# Mutating an antibody Fv against an HxlR-family regulator

The target is an HxlR-family transcriptional regulator from Bacteroidota, possibly a single domain of it: MANTYERKIPLLDCGHEYIRKVLYGRWKIILLIYIADGISRPGELARNIPQASRRVLDSQLGQLLKHELISKKVFEGAVQHVEYQLTDLGRSLMLVIRIMGKWGNDHIEQLRKTVK

The starting binder is an antibody Fv: VH: EVQLQESGPSLVKPSQTLSLTCSVTGDSITKHRWSWIRKFPGNKLEYMGYIDGDGDALYHPSLKSRISITRDTSKNQYYLQLNSVTTEDTATYYCASLAKGVWGAGTTVTVSS VL: DIVLTQSPATLSVTPGDSVSLSCRASQSIWVFVHWYQQKSHESPRLLIKYEGDLMSGIPSRFSGSGSGTDFTLSINSVETEDFGMYFCQQRNDKLKTFGGGTKLEIK

A model of the two together, with the target as the first chain:
Amino acid sequence: MANTYERKIPLLDCGHEYIRKVLYGRWKIILLIYIADGISRPGELARNIPQASRRVLDSQLGQLLKHELISKKVFEGAVQHVEYQLTDLGRSLMLVIRIMGKWGNDHIEQLRKTVK
Amino acid sequence: EVQLQESGPSLVKPSQTLSLTCSVTGDSITKHRWSWIRKFPGNKLEYMGYIDGDGDALYHPSLKSRISITRDTSKNQYYLQLNSVTTEDTATYYCASLAKGVWGAGTTVTVSS
Amino acid sequence: DIVLTQSPATLSVTPGDSVSLSCRASQSIWVFVHWYQQKSHESPRLLIKYEGDLMSGIPSRFSGSGSGTDFTLSINSVETEDFGMYFCQQRNDKLKTFGGGTKLEIK
Repeated sequence: MANTYERKIPLLDCGHEYIRKVLYGRWKIILLIYIADGISRPGELARNIPQASRRVLDSQLGQLLKHELISKKVFEGAVQHVEYQLTDLGRSLMLVIRIMGKWGNDHIEQLRKTVK
Repeated sequence: EVQLQESGPSLVKPSQTLSLTCSVTGDSITKHRWSWIRKFPGNKLEYMGYIDGDGDALYHPSLKSRISITRDTSKNQYYLQLNSVTTEDTATYYCASLAKGVWGAGTTVTVSS
Repeated sequence: DIVLTQSPATLSVTPGDSVSLSCRASQSIWVFVHWYQQKSHESPRLLIKYEGDLMSGIPSRFSGSGSGTDFTLSINSVETEDFGMYFCQQRNDKLKTFGGGTKLEIK
């Protein structure tokens, strides 16, 4: 019988570990902010984040969908029309994201010195 | 910085079409939604609708039969057309990026014979 | 349709007074409320986004609070440049409707 060398690293069963995993991804926080601000089309999001490949953005949007923080509305037609929107869970998370942003902005000069 | 400027006529006769232009500098109109909002005498604000970064528009239901919002990406401009105006359409018209919190200076349009 | 009800319609105060302006939504809008100031002959100016995030360049005497259906804009020690109209706006729907406004005027 072949032995499996790959291990799953179990989550710590606490809220901080879950939120850390949910928000893991360079673009997830800014994607949530943009969608909350009404930048909801895949093309709009890509044009606002030219630093990221479309593949990376689509992957992180997929993870936000999987965690039910956003939902996707698809309009059928000759050209597929897609819009993202926050779910109620995503809306409730925006309070936390706002507080994170406020703290970061309040300390931005110190953070610039140490986060290089 | 993002700046918006409205232009168009200040006087329109009843039953005519009101046409306004919003010129945008400092950012591309393909990045997010761009709105038209008007302020009536008496200080009431009405959200009229938007055009999004892909060129699709959404209109307030009360205006849907008369309103058109379009754009020209090569000029970085978007437009308002409001058909069949009456004196009740007298207002100050603003273009705005609500995502950026930036508004134009507004243009007052009077509908009068 | 989400309806925003602002009260009072007019608030007459002396510079130096502290005031609170109310905005009540007809259904929960979570924290998706913005506050605008509009002075005579000017365009609206965004003061606060998401109920409490003060915009850059806005004096710290302005603050926002609330969630769900009840929201408040507070001004500590009103200054003469603060007189004008104040609007709340809901951002929960695609059609970003406004409250009826509160006029802050000198007593």

Binder residues are marked HC (heavy chain) or LC (light chain) and numbered sequentially along each chain; unmarked residues are the target's. The HC loops face a stretch that includes Ile39, Arg41, Glu44, Arg47 and Asn48. The LC loops face Asp37 and a helical surface bearing Asp88, Arg91 and Arg98.

All structures and binding outcomes here are computed, not measured. Each candidate is built on the running best and compared with it.

## HC Thr30→Gln and HC Gly53→Gln

Applied to the starting binder, these mutations are predicted to be highly detrimental. Originally, HC Thr30 rests against Arg47 with a backbone hydrogen bond, while the HC Gly53 backbone bonds to Glu44 and Arg47. The candidate has no reliable modelled placement. Crowding near Arg47 is plausible, but neither mutation can be singled out.

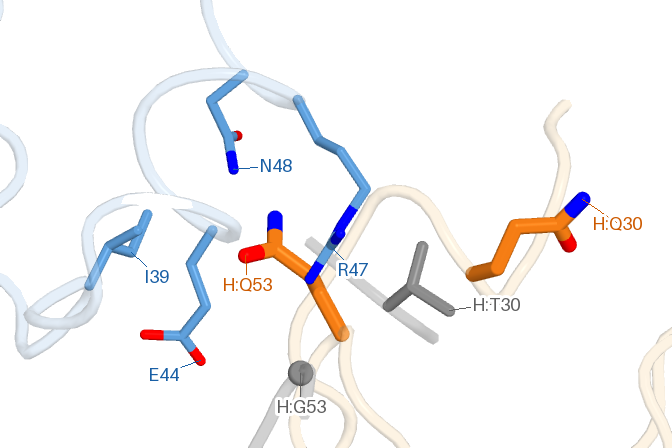
HC Thr30→Gln and HC Gly53→Gln near Glu44 and Arg47, with old side chains gray, new ones orange and target residues blue. Each close-up shows one of several predicted models, with close polar atoms joined by dashes; a bond that most other predictions lack is treated as absent in the text.

## LC Val31→Asp

Following LC Val31→Asp, the binder is expected to bind more tightly. The CDR-L1 valine makes no lasting contact, whereas aspartate touches Leu95 and forms a salt bridge with Arg98. LC Glu51 and LC Asp53 give up their bridges to that arginine, and LC Phe32 gains contact with Ala36. One well-placed carboxylate apparently serves Arg98 better than the earlier pair. This candidate becomes the running best.

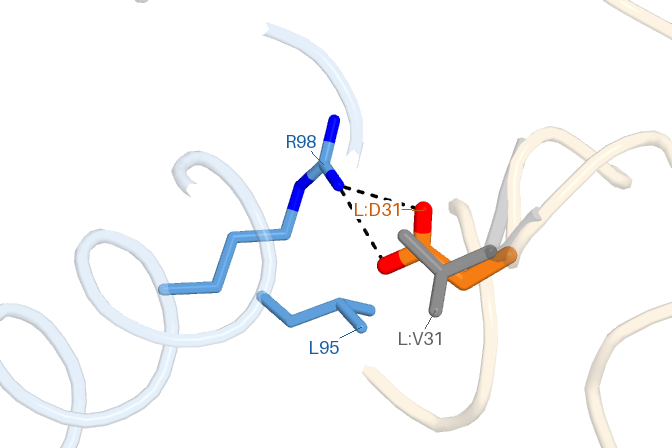
LC Val31→Asp beside Leu95 and Arg98.

## HC His32→Arg and HC Asp54→Glu

For this pair, the computed call is better. In CDR-H1, arginine keeps histidine's contact with Ile39 and adds a hydrogen bond to Asn48. In CDR-H2, the longer glutamate still lies against Arg41 and bridges to Arg47, although the bridge to Arg41 is lost. Their separate contributions are unknown, and both are carried forward.

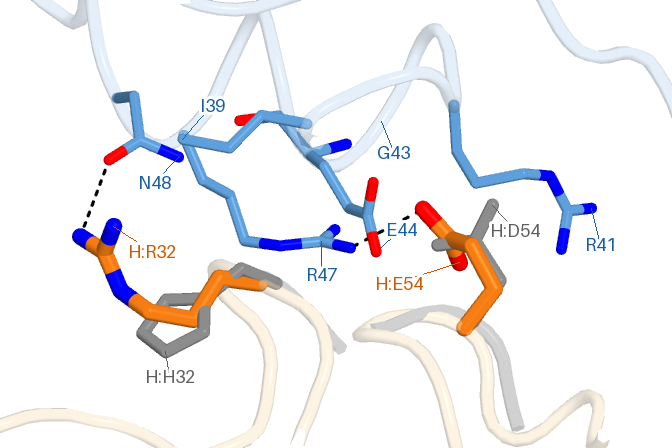
HC His32→Arg and HC Asp54→Glu among Ile39, Arg41, Arg47 and Asn48.

## HC Lys31→Tyr and LC Tyr50→Glu

The binder with these mutations is a comparable predicted hit to the running best. HC Tyr31 retains the Arg47 contact and the backbone bond to Asn48, but no longer nestles against Asn48. In CDR-L2, LC Glu50 trades tyrosine's hydrogen bonds with Asp37 and Arg98 for a salt bridge to Arg98. Gains and losses may cancel, and neither mutation is kept.

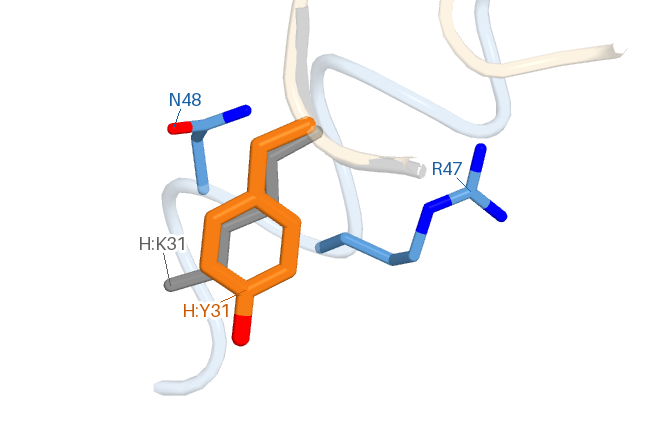
HC Lys31→Tyr beside Arg47 and Asn48.

## HC Lys31→Leu

This mutation is predicted to be neutral for binding. Like lysine, leucine leans on Arg47 and Asn48 and bonds to Asn48 through its backbone. The positive charge therefore seems dispensable. The running best keeps lysine.

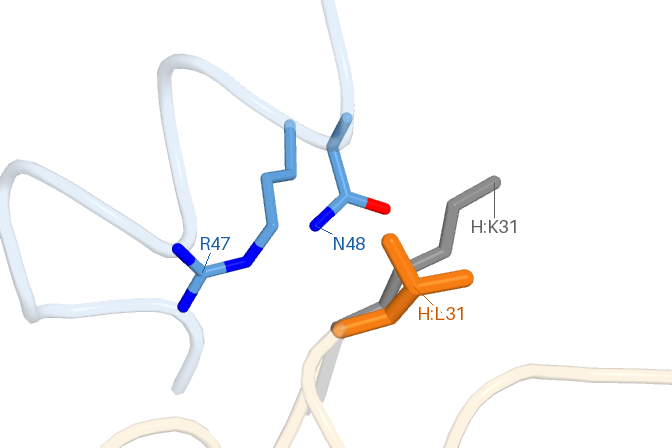
HC Lys31→Leu beside Arg47 and Asn48.

## HC Arg32→Glu and HC Glu54→Asp

With both mutations, the binder is expected to bind about as tightly as the running best. HC Glu32 holds the Ile39 contact but loses the hydrogen bond to Asn48. HC Asp54 regains the Arg41 bridge alongside that to Arg47, and LC Lys49 pairs with Asp37. These new bridges may offset the lost bond. The pair is not adopted.

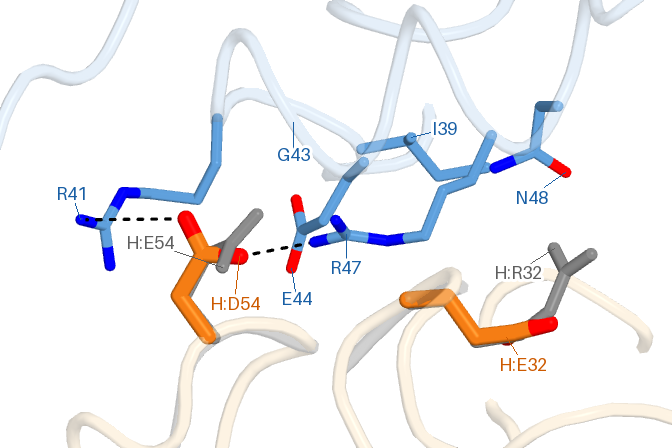
HC Arg32→Glu and HC Glu54→Asp among Ile39, Arg41, Arg47 and Asn48.

## HC Gly53→Tyr

The computed call for HC Gly53→Tyr is far worse. Tyrosine presses against Glu44 and Arg47, replacing glycine's backbone hydrogen bonds to them. HC Thr30 and HC Lys31 also lose contact with Arg47, and the backbone bond to Asn48 disappears. A side chain here probably prevents the close approach on which both loops depend. Glycine stays.

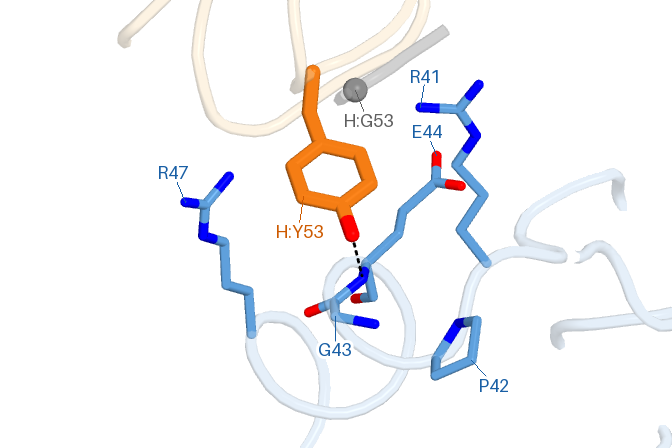
HC Gly53→Tyr near Arg41, Glu44 and Arg47.

## HC Lys31→Gln

The binder with HC Lys31→Gln is a weaker predicted hit, and is set aside. Glutamine keeps the Arg47 contact and the backbone bond, and exchanges packing against Asn48 for a side-chain hydrogen bond. Elsewhere, HC Arg33 gains a bridge to Glu83, but HC Asp56 leaves His81 and LC Lys94 approaches the like-charged Lys73. Those last shifts may matter, since the local contacts do not explain the decline.

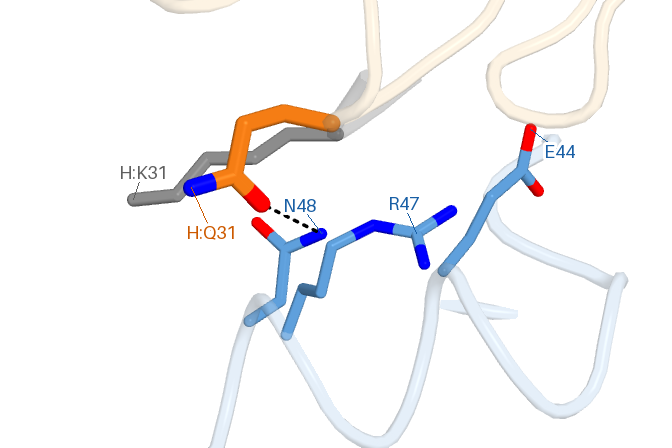
HC Lys31→Gln near Glu44, Arg47 and Asn48.

## HC Asp56→Met and LC Asp31→Arg

Together, these mutations are predicted to be severely detrimental. In the running best, HC Asp56 bridges to Arg41 and touches His81, while LC Asp31 bridges to Arg98. The candidate yields no dependable structure of the complex. Removing both carboxylates and placing a positive charge near Arg98 is a likely cause, though the effects cannot be separated. Both aspartates remain.

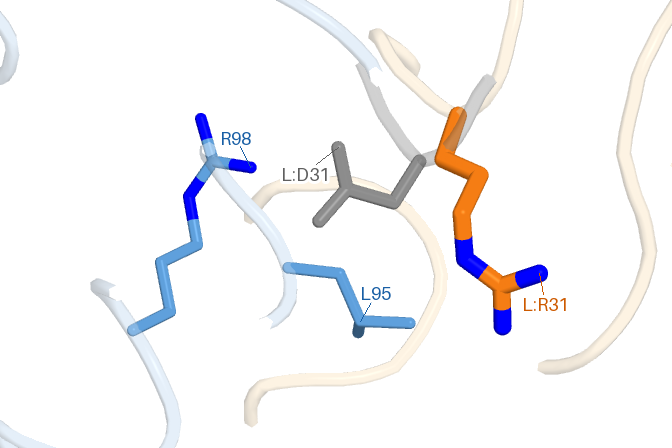
LC Asp31→Arg beside Leu95 and Arg98.

## HC Arg32→Lys

After HC Arg32→Lys, the binder is expected to bind much less tightly. Lysine preserves the charge, the Ile39 contact and the Asn48 hydrogen bond, so its own interactions offer no explanation. Packing is lost elsewhere, between HC Lys31 and Arg47, HC Asp52 and Arg41, and HC Asp56 and His81. Even a conservative substitution may unsettle the surrounding loops, and arginine is retained.

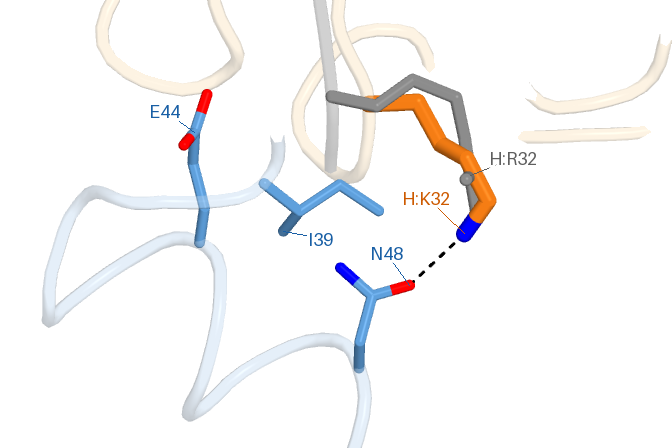
HC Arg32→Lys near Ile39, Glu44 and Asn48.

## HC Arg32→Asn

Here the computed call is worse. The short asparagine only grazes Ile39 and Glu44, and the bond to Asn48 is gone. New bridges from HC Arg33 to Glu83 and LC Lys49 to Asp37 do not compensate. Poorer contact with Ile39 may contribute, although lysine shows that reaching it is not sufficient. The running best is unchanged.

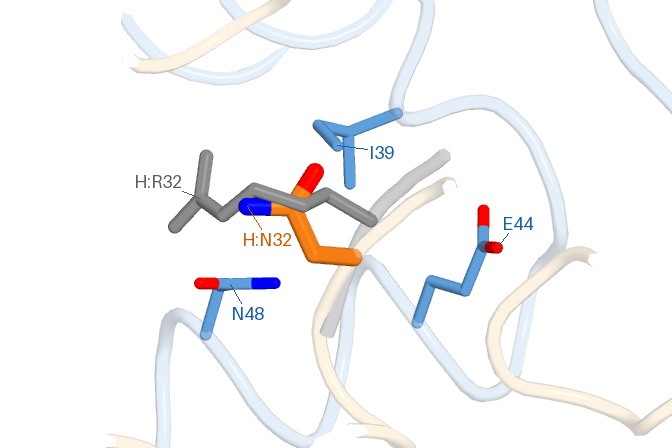
HC Arg32→Asn near Ile39, Glu44 and Asn48.

## HC Gly53→Asn and HC Glu54→Arg

This double mutant is a far weaker predicted hit, and is discarded. No trustworthy binding arrangement emerges. It adds a side chain where glycine bonds closely to Glu44 and Arg47, and puts a positive charge where glutamate meets Arg41 and Arg47. Crowding, repulsion or both could be responsible.

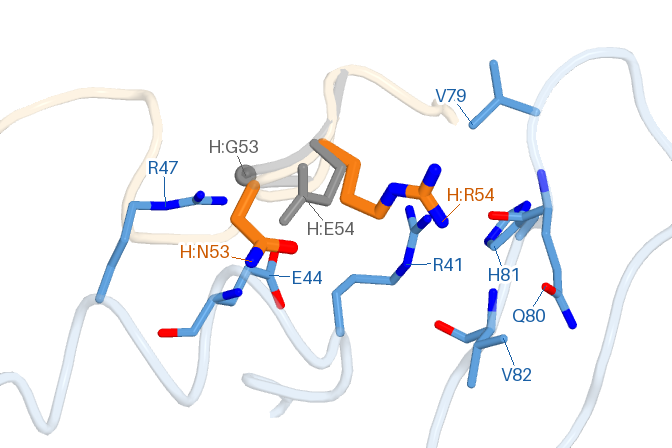
HC Gly53→Asn and HC Glu54→Arg laid onto the earlier design's pose, near Arg41, Glu44, Arg47 and His81.

## LC Trp30→Phe

Applied to this binder, LC Trp30→Phe is predicted to be neutral. Phenylalanine covers the same helical residues as tryptophan: Asp88, Arg91 and Ser92. The smaller aromatic ring appears sufficient at this CDR-L1 position, but brings no advantage, so tryptophan stays.

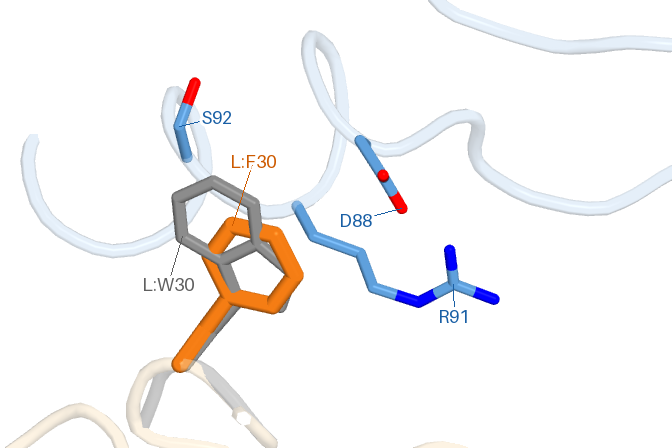
LC Trp30→Phe beside Asp88, Arg91 and Ser92.

## LC Phe32→Gln

Following this mutation, binding is expected to be about as tight as before. Phenylalanine sits against Ala36, Leu86, Arg91 and Met94, whereas glutamine finds no persistent partner. LC Arg91 gains a bond to the Ala36 backbone, while HC Arg32 and LC Asn92 lose bonds to Asn48 and target Arg91, respectively. The contacts do not explain why so much loss is tolerated. Phenylalanine is kept.

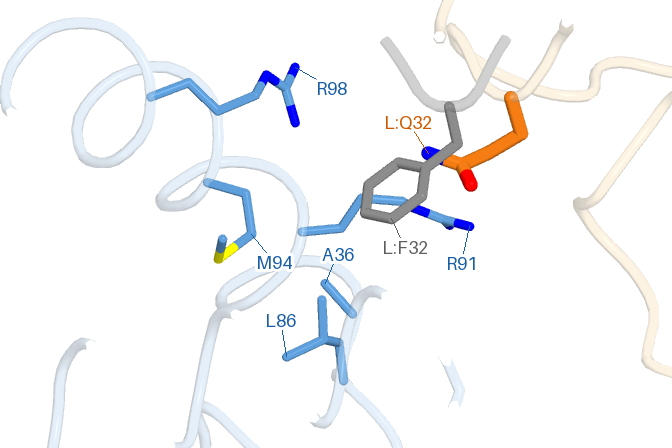
LC Phe32→Gln near Ala36, Leu86, Arg91 and Met94.

## HC Lys31→Leu, HC Glu54→Val, LC Tyr50→Lys and LC Asp53→Leu

The computed call for this set is far worse, and none of it is kept. The complex cannot be modelled with confidence. HC Leu31 is tolerated alone, and LC Asp53 has no stable contact to lose. Suspicion thus falls on HC Val54, which cannot bridge to Arg47, and LC Lys50, which brings positive charge to where tyrosine bonds with Asp37 and Arg98. Neither is tested in isolation.

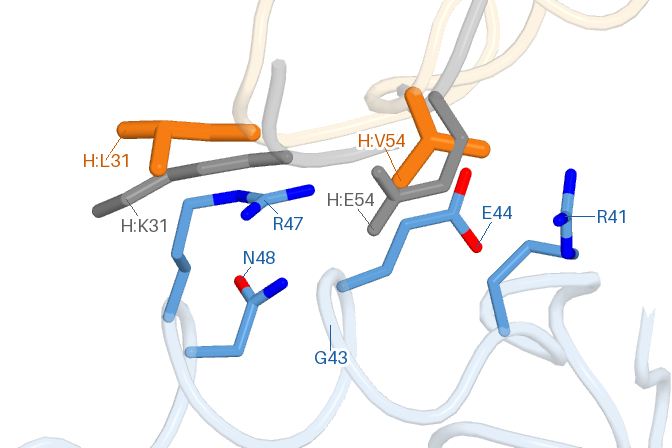
HC Lys31→Leu and HC Glu54→Val laid onto the earlier design's pose, near Arg41, Arg47 and Asn48.

## HC Glu54→Gln and LC Phe32→Ile

The binder with these mutations is a much weaker predicted hit, and is dropped. Its placement on the target is uncertain. Glutamine resembles glutamate in shape but lacks the charge that pairs with Arg47, while isoleucine replaces the ring lying against Leu86 and Arg91. Since the ring is dispensable in the LC Gln32 candidate, the lost charge is the likelier cause, though branched isoleucine may also fit poorly.

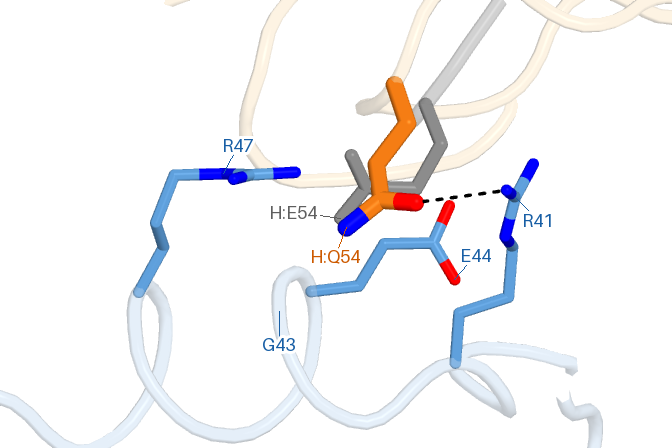
HC Glu54→Gln near Arg41, Glu44 and Arg47.

## HC Glu54→Phe

On its own, HC Glu54→Phe is predicted to be strongly detrimental. The ring contacts Arg41, Gly43 and Glu44, but the Arg47 salt bridge is lost. HC Thr30 and HC Lys31 cease to pack against Arg47, and the latter against Asn48. An acid here may hold Arg47 in place for CDR-H1, a role that hydrophobic bulk does not fill. Glutamate remains.

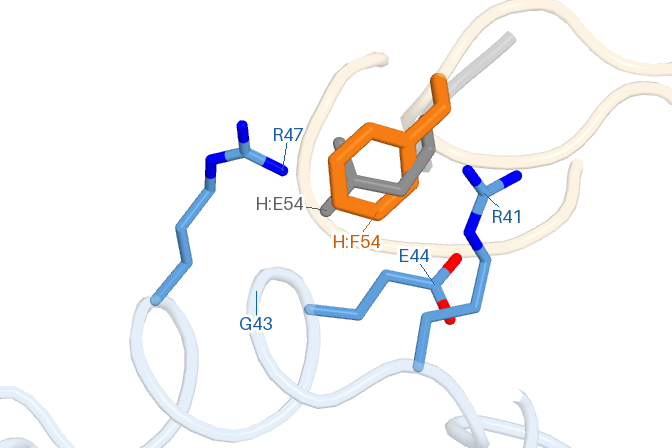
HC Glu54→Phe near Arg41, Gly43, Glu44 and Arg47.

## HC Arg32→Glu, LC Val33→Leu, LC Gly52→Ala and LC Asp53→Leu

With these mutations, the binder is expected to bind more tightly, and all are carried forward. HC Glu32 keeps the Ile39 contact without the Asn48 bond. LC Leu53 lies against Arg98, which the aspartate no longer engages. LC Leu33 and LC Ala52, like their predecessors, make no sustained target contact. LC Tyr50 and LC Arg91 gain hydrogen bonds to the backbone of Ala36 and Asp37, respectively. The light chain may be better seated, but no single mutation can take the credit.

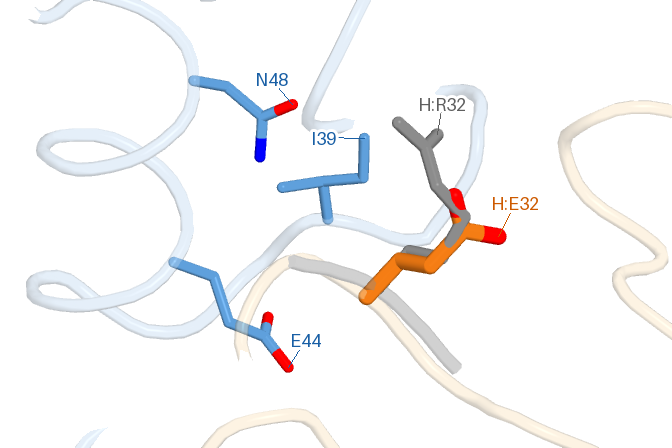
HC Arg32→Glu near Ile39, Glu44 and Asn48.

## The resulting design

This last candidate is the overall best, with a confidently modelled interface and much better predicted binding than the start. It carries HC His32→Glu, HC Asp54→Glu, LC Val31→Asp, LC Val33→Leu, LC Gly52→Ala and LC Asp53→Leu.

Its sequence is: VH: EVQLQESGPSLVKPSQTLSLTCSVTGDSITKERWSWIRKFPGNKLEYMGYIDGEGDALYHPSLKSRISITRDTSKNQYYLQLNSVTTEDTATYYCASLAKGVWGAGTTVTVSS VL: DIVLTQSPATLSVTPGDSVSLSCRASQSIWDFLHWYQQKSHESPRLLIKYEALLMSGIPSRFSGSGSGTDFTLSINSVETEDFGMYFCQQRNDKLKTFGGGTKLEIK

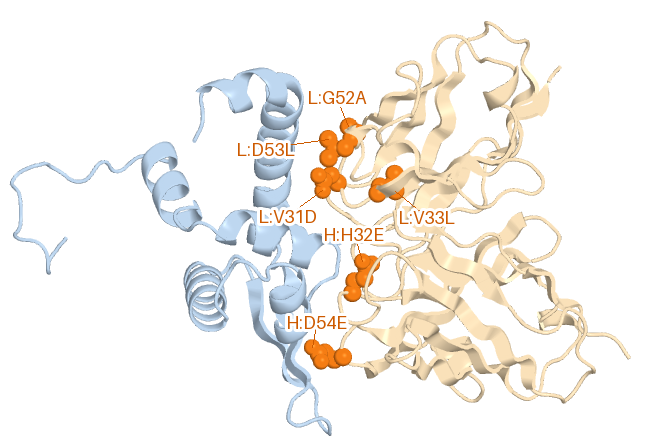
The whole final complex, with the target pale blue, the binder pale orange and side chains that differ from the start as orange spheres.

## What this target wants from a binder

The predictions favor carboxylates facing the target's arginines. Around Arg41 and Arg47, that means glutamate or aspartate at HC 54, alongside HC Asp52 and HC Asp56, with glycine at HC 53 allowing close backbone contact. At Arg98, they favor LC Asp31, accompanied in the best design by packing from LC Tyr50 and LC Leu53.

HC 32 is sensitive: arginine and glutamate, both touching Ile39, appear in improved designs, whereas lysine and asparagine lower predicted binding. HC 31 accepts lysine or leucine more readily than glutamine. LC 30 takes tryptophan or phenylalanine, and LC 32 tolerates glutamine.

The predictions argue against adding a side chain at HC 53 or removing the acid at HC 54. Positive charge facing the target's arginines also looks unfavorable, although that evidence comes only from combined mutations.